Side-chain swaps in an antibody Fv directed at a Flavobacteriaceae DUF4286 domain-containing protein

Target sequence: MIIYNITMNIDESIHIEWLEWIKEYVQQILATNLFAKVVLIKVLVDEDMSGITYSVQYYVNSKLDLEVFQNKYYADFQSIALKRFGDKMLIFSTELELIEEFKFIKSQ

Starting Fv sequence: VH: QVQLQQSGPDVVRPGVSVKISCKGSGYTFTDYYMHWVKQSHAKSLEWIGVIYPGDGEIKYNQKFKGKAAITVDKSSSTAYLELARLTSEDSAIYYCASSLFKYYMRYWGQGTSVTVSS VL: DIVLTQSPATLSVTPGDSVSLSCRASQTVNGFLHWYQQKSHESPRLLIKYTNLLESGIPSRFSGSGSGTDFTLSINSVETEDFGMYFCQQGYNEQSTFGAGTKLELK

The two are predicted to dock like this:
């Protein structure tokens, strides 16, 4: 399982607008049929950072499927985001591999 | 509340041009894509093109290149469709439609009837 | 050109019936298929976007399904206000196209 993580730092002035926008933006990416799910996460940072930071995590079954997205769709979706919010939004991407998930098992 | 108000009906002679207006209100005009759609009397819908008023980028349906010209006036929040060298085949209802993203058409104007008669 | 073929052309029903309208694409549009309703003398109205996402303000008796090339609009328990034309539209390749429509009418 690969997690394509997009960190977005959002200027305060566009925050409410961006929250409405991002919920539909991710639906377009899901419509490519390449991702299993998307998780929208607020990054909790101290008050010294400007703007509000989010992690948008796209779950994909393999690196091959992620490469299809990066080759076919990525430029268009990045352009859509930058056209709308350009100088008020910073974007950073990382590729993560899920190694193992550990759960606490409660004995009764 | 998002509204798209189109100009009134036009009855014109063959060979002239017509310019249809679509005024957007209740949203930030430069943040939404604006589409134009033709509906002929056979009820078929044809996509004419789309503009992003924020940067002026336009895509046309190949069928309408040379026939249709899409422009915007950002200061008045108004989009325009100009149709050139009209024939009877251009008689139709023309809609403007706005959406946050370019893949679909969420808000529709009331339509503008164009009738080309001799 | 992505051609969308809608069937049936006309569907005659009694209020309370449940119906399914078909849209088939000539090539894959992935999930970029949308549905519109148009009543007589009105503008089209967006019902469903991205295959199955119900638009705000649209009754829950409407639903969408499908993938790739085969798509369905379902209306559970048709009401009298639902009669009119239904169109599918694709926006997959930046050259939007519409189906020819299905007319839903009173039997």
């Amino acid at each position: 399982m690969i997690i394509y993580n997009i960190t977005m730092n959002i200027d305060e002035s566009i925050h409410i607008e961006w929250l409405e926008w991002i919920k539909e933006y991710v639906q377009q990416i899901l419509a490519t049929n390449l991702f299993a799910k998307v998780v929208l996460i607020k990054v909790l940072v101290d008050e010294d950072m400007s703007g509000i930071t989010y992690s948008v995590q796209y779950y994909v079954n393999s690196k091959l499927d992620l490469e299809v997205f990066q080759n076919k769709y990525y430029a268009d979706f990045q352009s859509i985001a930058l056209k709308r919010f350009g100088d008020k939004m910073l974007i950073f991407s990382t590729e993560l591999e899920l190694i193992e998930e550990f759960k606490f098992i409660k004995s009764q | 509340q998002v509204q798209l108000q189109q100009s009134g009906p036009d009855v014109v002679r063959p060979g002239v041009s017509v310019k249809i207006s679509c005024k957007g209100s209740g949203y930030t005009f430069t943040d939404y894509y604006m589409h134009w759609v033709k509906q002929s009397h056979a009820k078929s819908l044809e996509w004419i093109g789309v503009i992003y008023p924020g940067d002026g980028e336009i895509k046309y349906n190949q069928k309408f290149k040379g026939k249709a010209a899409i422009t915007v006036d950002k200061s008045s929040s108004t989009a325009y469709l100009e149709l050139a060298r009209l024939t009877s085949e251009d008689s139709a209802i023309y809609y403007c439609a706005s959406s946050l993203f370019k893949y679909y058409m969420r808000y529709w104007g009331q339509g503008t009837s164009v009738t080309v008669s001799s | 050109d992505i051609v969308l073929t809608q069937s049936p052309a006309t569907l005659s029903v009694t209020p309370g019936d449940s119906v399914s309208l078909s849209c088939r694409a000539s090539q894959t549009v992935n999930g970029f298929l949308h549905w519109y309703q148009q009543k007589s003398h009105e503008s089209p109205r967006l019902l469903i976007k991205y295959t199955n996402l119900l638009e705000s303000g649209i009754p829950s008796r409407f639903s969408g399904s499908g993938s790739g090339t085969d798509f369905t609009l379902s209306i559970n328990s048709v009401e009298t206000e639902d009669f009119g034309m239904y169109f599918c539209q694709q926006g997959y390749n930046e050259q939007s196209t519409f189906g020819a429509g299905t007319k839903l009418e009173l039997k």

The site was largely helical. Heavy-chain CDR3 lay against target W21, E24, Y25, Q28 and I80, the other heavy-chain loops faced target K83 and R84, and the light chain reached from target E24 to T32 and Y73. Numbering is sequential along each chain and follows no antibody scheme. Nothing was measured; all structures and binding outcomes were computed. Each step applied script-chosen swaps to the best design so far, termed the reference.

Step 1. For the variant with light-chain N to G at position 30 and N to S at position 93, predicted affinity held steady. Light-chain N30 had hydrogen-bonded to target Y73 and the T32 backbone, whereas glycine only grazed target A31 and N33. Position 93 made no stable contact in either form. New packing elsewhere, on target F77 and Q28, may have compensated. The reference was retained.

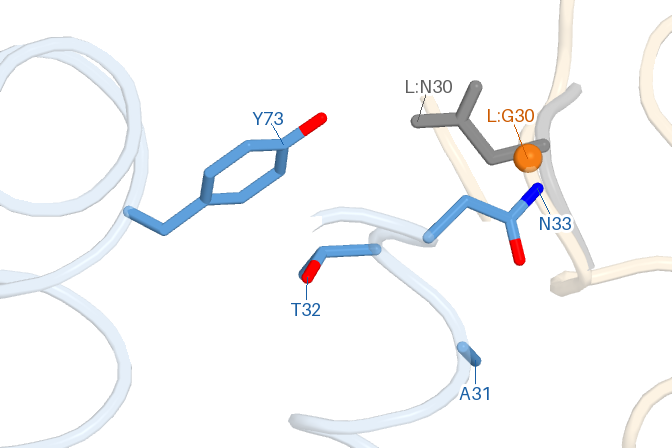
Light-chain N (gray) to G (orange) at position 30, with target A31, T32, N33 and Y73 in blue. Throughout, dashed lines are the polar contacts of just the one model drawn; some don't hold up in repeat predictions, and the text doesn't count them.

Step 2. The form with heavy-chain E to D at position 57 and L to E at position 100 was predicted to grip the target more tightly. Heavy-chain D57 kept the salt bridge to target K83, while position 100 gave up packing on target W21 and placed a like charge near target E24. These contacts did not explain the gain. Both swaps entered the reference.

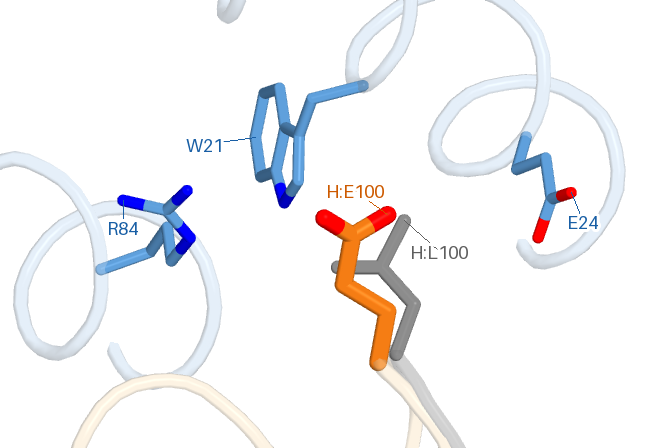
Heavy-chain L to E at position 100, with target W21, E24 and R84.

Step 3. Once heavy-chain D to W at position 31 and Y to L at position 103 were in the sequence, computed affinity was lower. Tryptophan packed against target E17 and R84 but lacked the salt bridge to R84. Leucine scarcely reached target Q28, where tyrosine had covered Q28, F77 and I80. Either loss could have been responsible, and neither swap was kept.

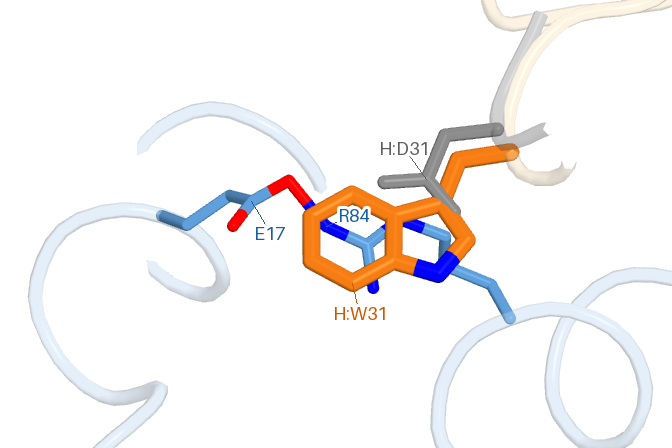
Heavy-chain D to W at position 31, with target E17 and R84.

Step 4. The predicted consequence of heavy-chain D to E at position 31 and light-chain Y to E at position 92 was preserved binding. The longer acid at position 31 still paired with target R84. Light-chain E92 kept the hydrogen bond to target Y73 but not that to K72. The reference stood.

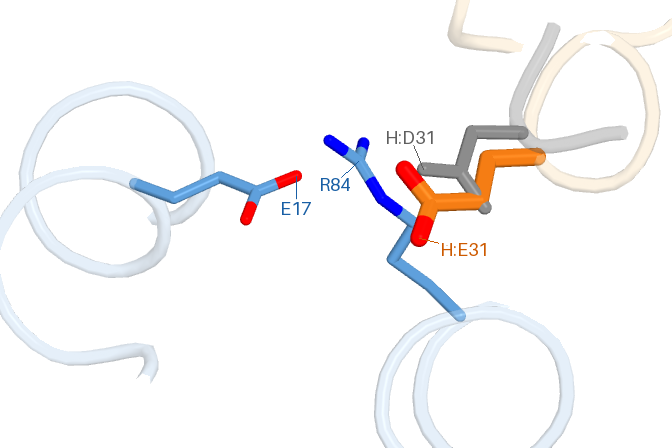
Heavy-chain D to E at position 31, with target E17 and R84.

Step 5. Set against the reference, the variant with heavy-chain K to Y at position 102 and light-chain Y to F at position 92 was indistinguishable in modelled binding. Tyrosine rested on target I80 as lysine had. Phenylalanine, lacking a hydroxyl, exchanged hydrogen bonds to target K72 and Y73 for packing against Y73, while light-chain Y50 gained bonds to target E24 and Q28. Neither swap was adopted.

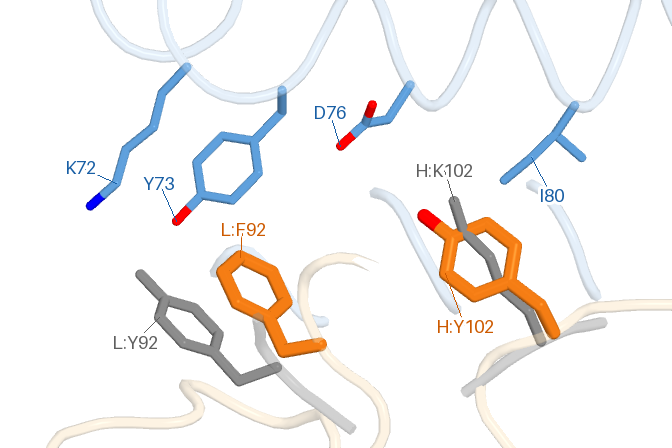
Heavy-chain K to Y at position 102 and light-chain Y to F at position 92, with target K72, Y73, D76 and I80.

Step 6. With light-chain G to F at position 31 and L to K at position 53, predicted affinity stayed level. Phenylalanine kept the backbone hydrogen bond to target A31 and added packing against A31 and N33, with no evident net benefit. Lysine lay against target Q27 as leucine had. The reference was unchanged.

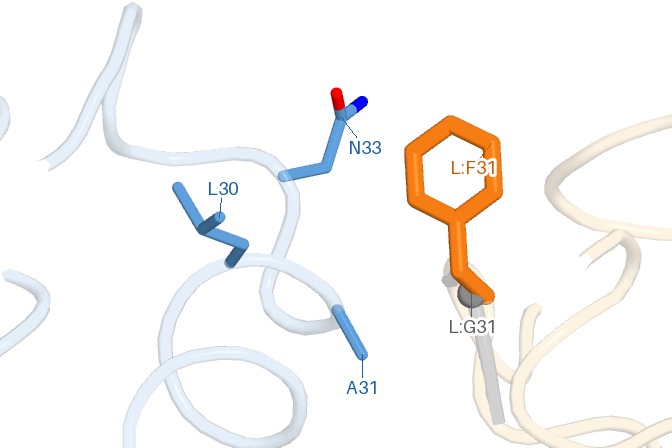
Light-chain G to F at position 31, with target L30, A31 and N33.

Step 7. The Fv bearing heavy-chain D to N at position 57 and light-chain L to N at position 53 was expected to hold the target less tightly. Light-chain N53 added a hydrogen bond to target Q27, but neutral heavy-chain N57 lost the salt bridge to target K83, and some packing on target I80 disappeared. The losses plausibly outweighed the new bond, and both swaps were dropped.

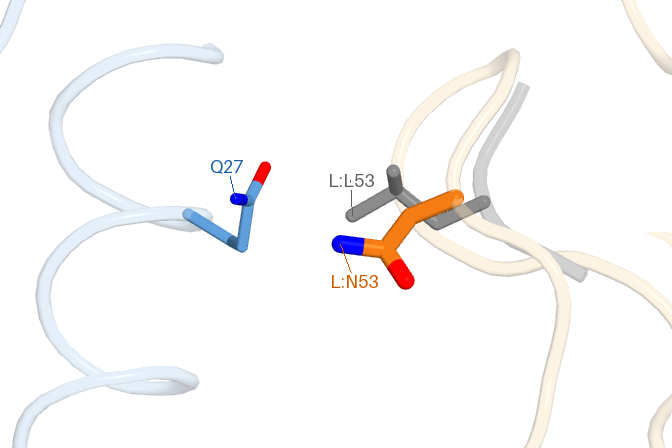
Light-chain L to N at position 53, with target Q27.

Step 8. After heavy-chain D to G at position 31 and F to Y at position 101 were introduced, computed affinity was far lower. Glycine forfeited the salt bridge to target R84. Tyrosine retained packing on target W21, E24 and Q28 but lost Y25 and I80, suggesting that its hydroxyl fitted this largely nonpolar patch poorly. The variant was discarded.

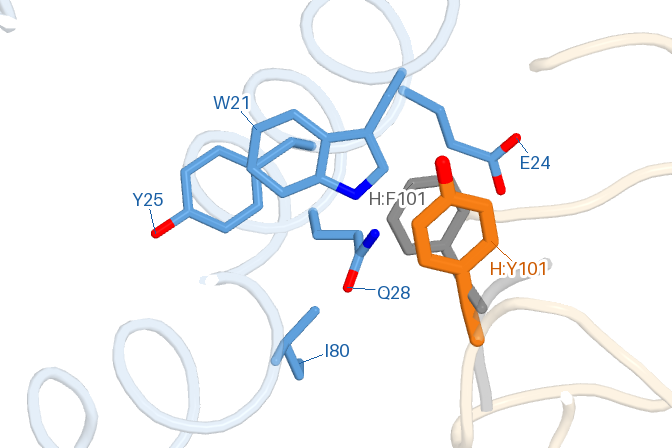
Heavy-chain F to Y at position 101, with target W21, E24, Y25, Q28 and I80.

Step 9. The modelled result of heavy-chain Y to F at position 103 and light-chain G to N at position 31 was strengthened binding. Phenylalanine covered target Q28, F77 and I80 as before, with no hydroxyl to accommodate. Asparagine kept the backbone bond to target A31, packed against it and hydrogen-bonded to target N33. Either swap may have helped, and both joined the reference.

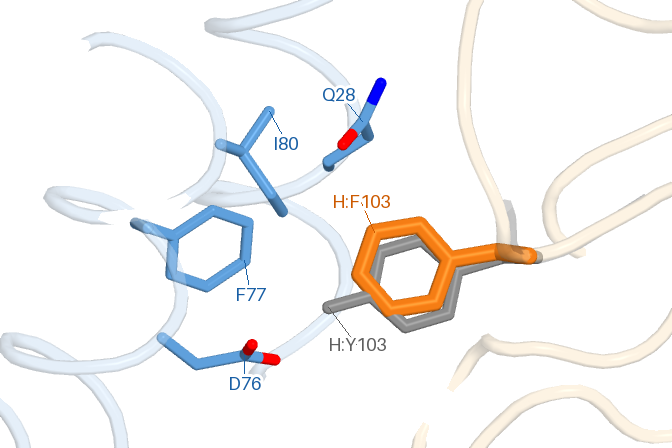
Heavy-chain Y to F at position 103, with target Q28, D76, F77 and I80.

Step 10. Compared with the reference, the variant with heavy-chain K to P at position 102 and F to Y at position 103 showed similar predicted binding. Proline kept contact with target I80 but lacked the salt bridge that lysine now made to target D76. Tyrosine gained a hydrogen bond to target Q28 and lost contact with F77. Neither swap was carried forward.

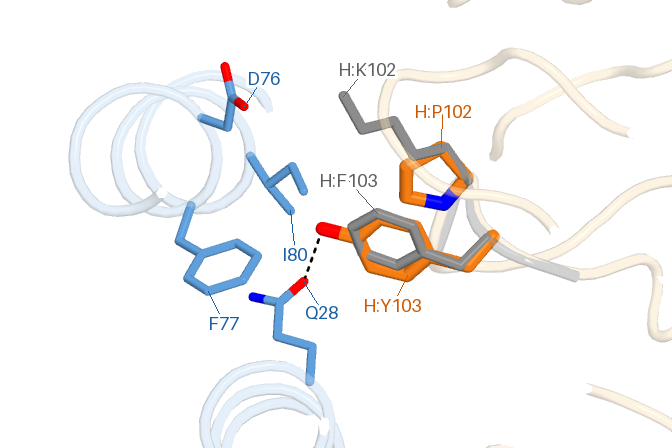
Heavy-chain K to P at position 102 and F to Y at position 103, with target Q28, D76, F77 and I80.

Step 11. For the variant with heavy-chain Y to K at position 52 and K to R at position 102, predicted affinity declined sharply. Heavy-chain Y52 had packed against target K83 and hydrogen-bonded to its backbone. Lysine hardly touched K83, and the salt bridge from heavy-chain D57 vanished, possibly because a second positive charge disturbed the pairing. Arginine still bridged to target D76 but left I80. The reference was retained.

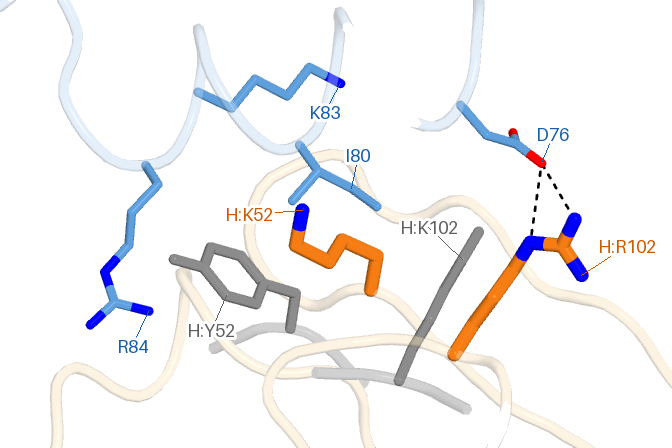
Heavy-chain Y to K at position 52 and K to R at position 102, with target D76, I80, K83 and R84.

Step 12. The form with heavy-chain F to Y at position 103 and light-chain N to G at position 30 was predicted to grip less tightly. Tyrosine kept the ring's packing and added a hydrogen bond to target D76, while glycine lost the bonds to target T32 and Y73. Each swap had been tolerated in another setting (steps 10 and 1), so the cause remained uncertain. Both were dropped.

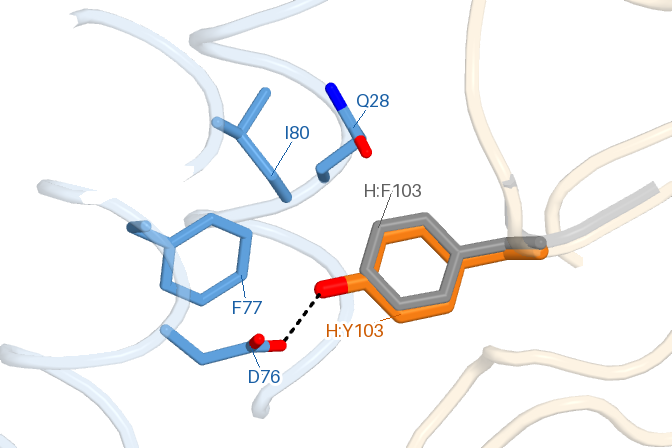
Heavy-chain F to Y at position 103, with target Q28, D76, F77 and I80.

Step 13. Once heavy-chain F to Y at position 101 and light-chain N to M at position 31 were in place, expected affinity was lower. Tyrosine again lost target Y25 and I80, and this time Q28 too, consistent with a poorly accommodated hydroxyl. Methionine replaced the hydrogen bond to target N33 with packing, which may also have contributed. The reference stood.

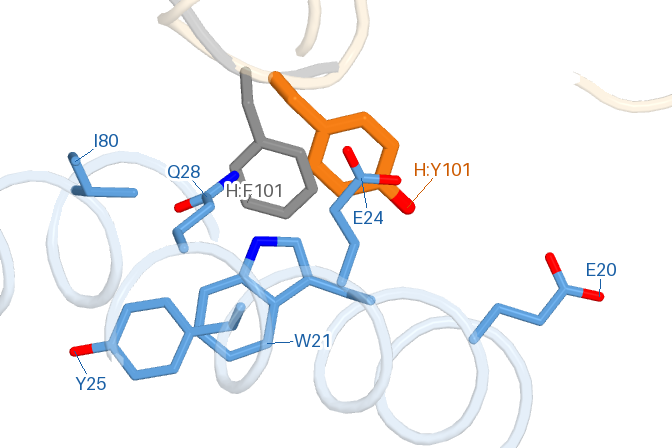
Heavy-chain F to Y at position 101, with target W21, E24, Y25, Q28 and I80.

Step 14. The consequence of heavy-chain K to Y at position 102 and Y to H at position 104 was stronger predicted binding. Position 102 stayed on target I80 but lost its salt bridge to D76, and histidine preserved the hydrogen bond to target E24. The light chain both gained and lost contacts, leaving no clear explanation. Heavy-chain Y102 had brought no gain in step 5, which hinted at histidine or the combination, although the backgrounds differed. Both swaps entered the reference.

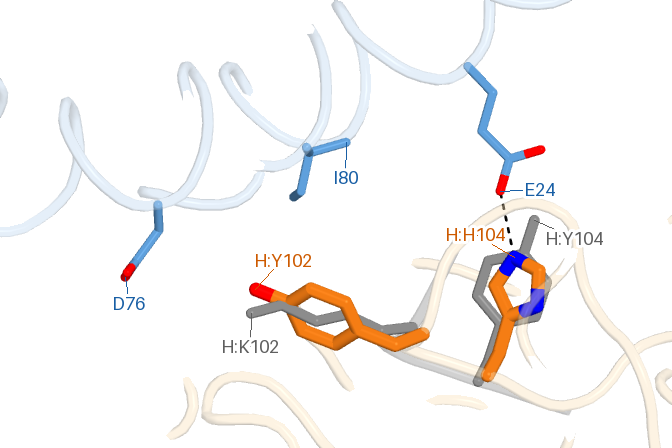
Heavy-chain K to Y at position 102 and Y to H at position 104, with target E24, D76 and I80.

Step 15. Set against the reference, the variant with heavy-chain F to W at position 101 and light-chain L to I at position 53 was about equal in computed binding. Unlike tyrosine, tryptophan kept all of the phenylalanine's packing, and it added a hydrogen bond to target E24. Isoleucine still lay against target Q27. Neither swap was adopted.

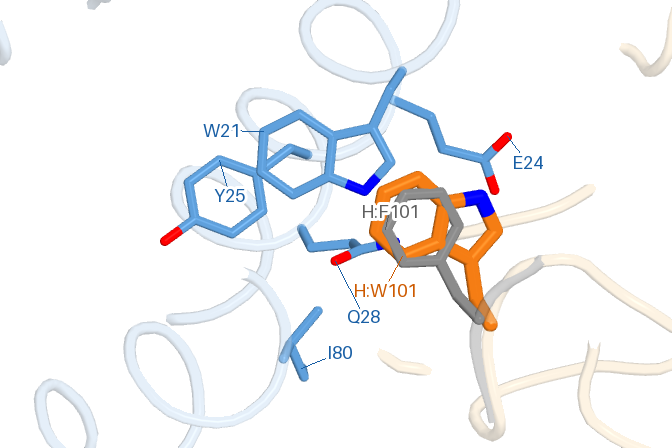
Heavy-chain F to W at position 101, with target W21, E24, Y25, Q28 and I80.

The best design was that of step 14, which was predicted to bind far better than the starting Fv. It had acquired heavy-chain D57, E100, Y102, F103 and H104, and light-chain N31.

Final Fv sequence: VH: QVQLQQSGPDVVRPGVSVKISCKGSGYTFTDYYMHWVKQSHAKSLEWIGVIYPGDGDIKYNQKFKGKAAITVDKSSSTAYLELARLTSEDSAIYYCASSEFYFHMRYWGQGTSVTVSS VL: DIVLTQSPATLSVTPGDSVSLSCRASQTVNNFLHWYQQKSHESPRLLIKYTNLLESGIPSRFSGSGSGTDFTLSINSVETEDFGMYFCQQGYNEQSTFGAGTKLELK

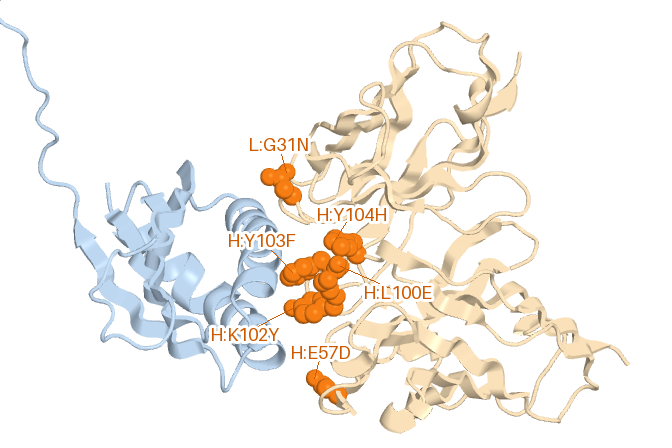
The final complex, with the target in pale blue, the Fv in pale orange and side chains differing from the start as orange spheres.

Because swaps came in pairs, preferences at single positions remained inferences. The predictions favored an aromatic core in heavy-chain CDR3: F or W at position 101, spanning target W21, Y25 and I80, and F at position 103, against target Q28, F77 and I80. Beside this core, they favored a heavy-chain residue 102 that stayed on target I80 and a hydrogen-bonding partner for target E24, such as heavy-chain H104. Target K83 and R84 were best matched by acids at heavy-chain positions 31 and 57, together with Y52 and the unvaried D55. In the light chain, small amides at positions 30 and 31 suited target Y73 and N33, while positions 53 and 92 tolerated several side chains. The predictions disfavored designs that, in the heavy chain, removed the acid at position 31 or 57, put lysine at position 52, placed tyrosine at position 101 or replaced the ring at position 103 with leucine.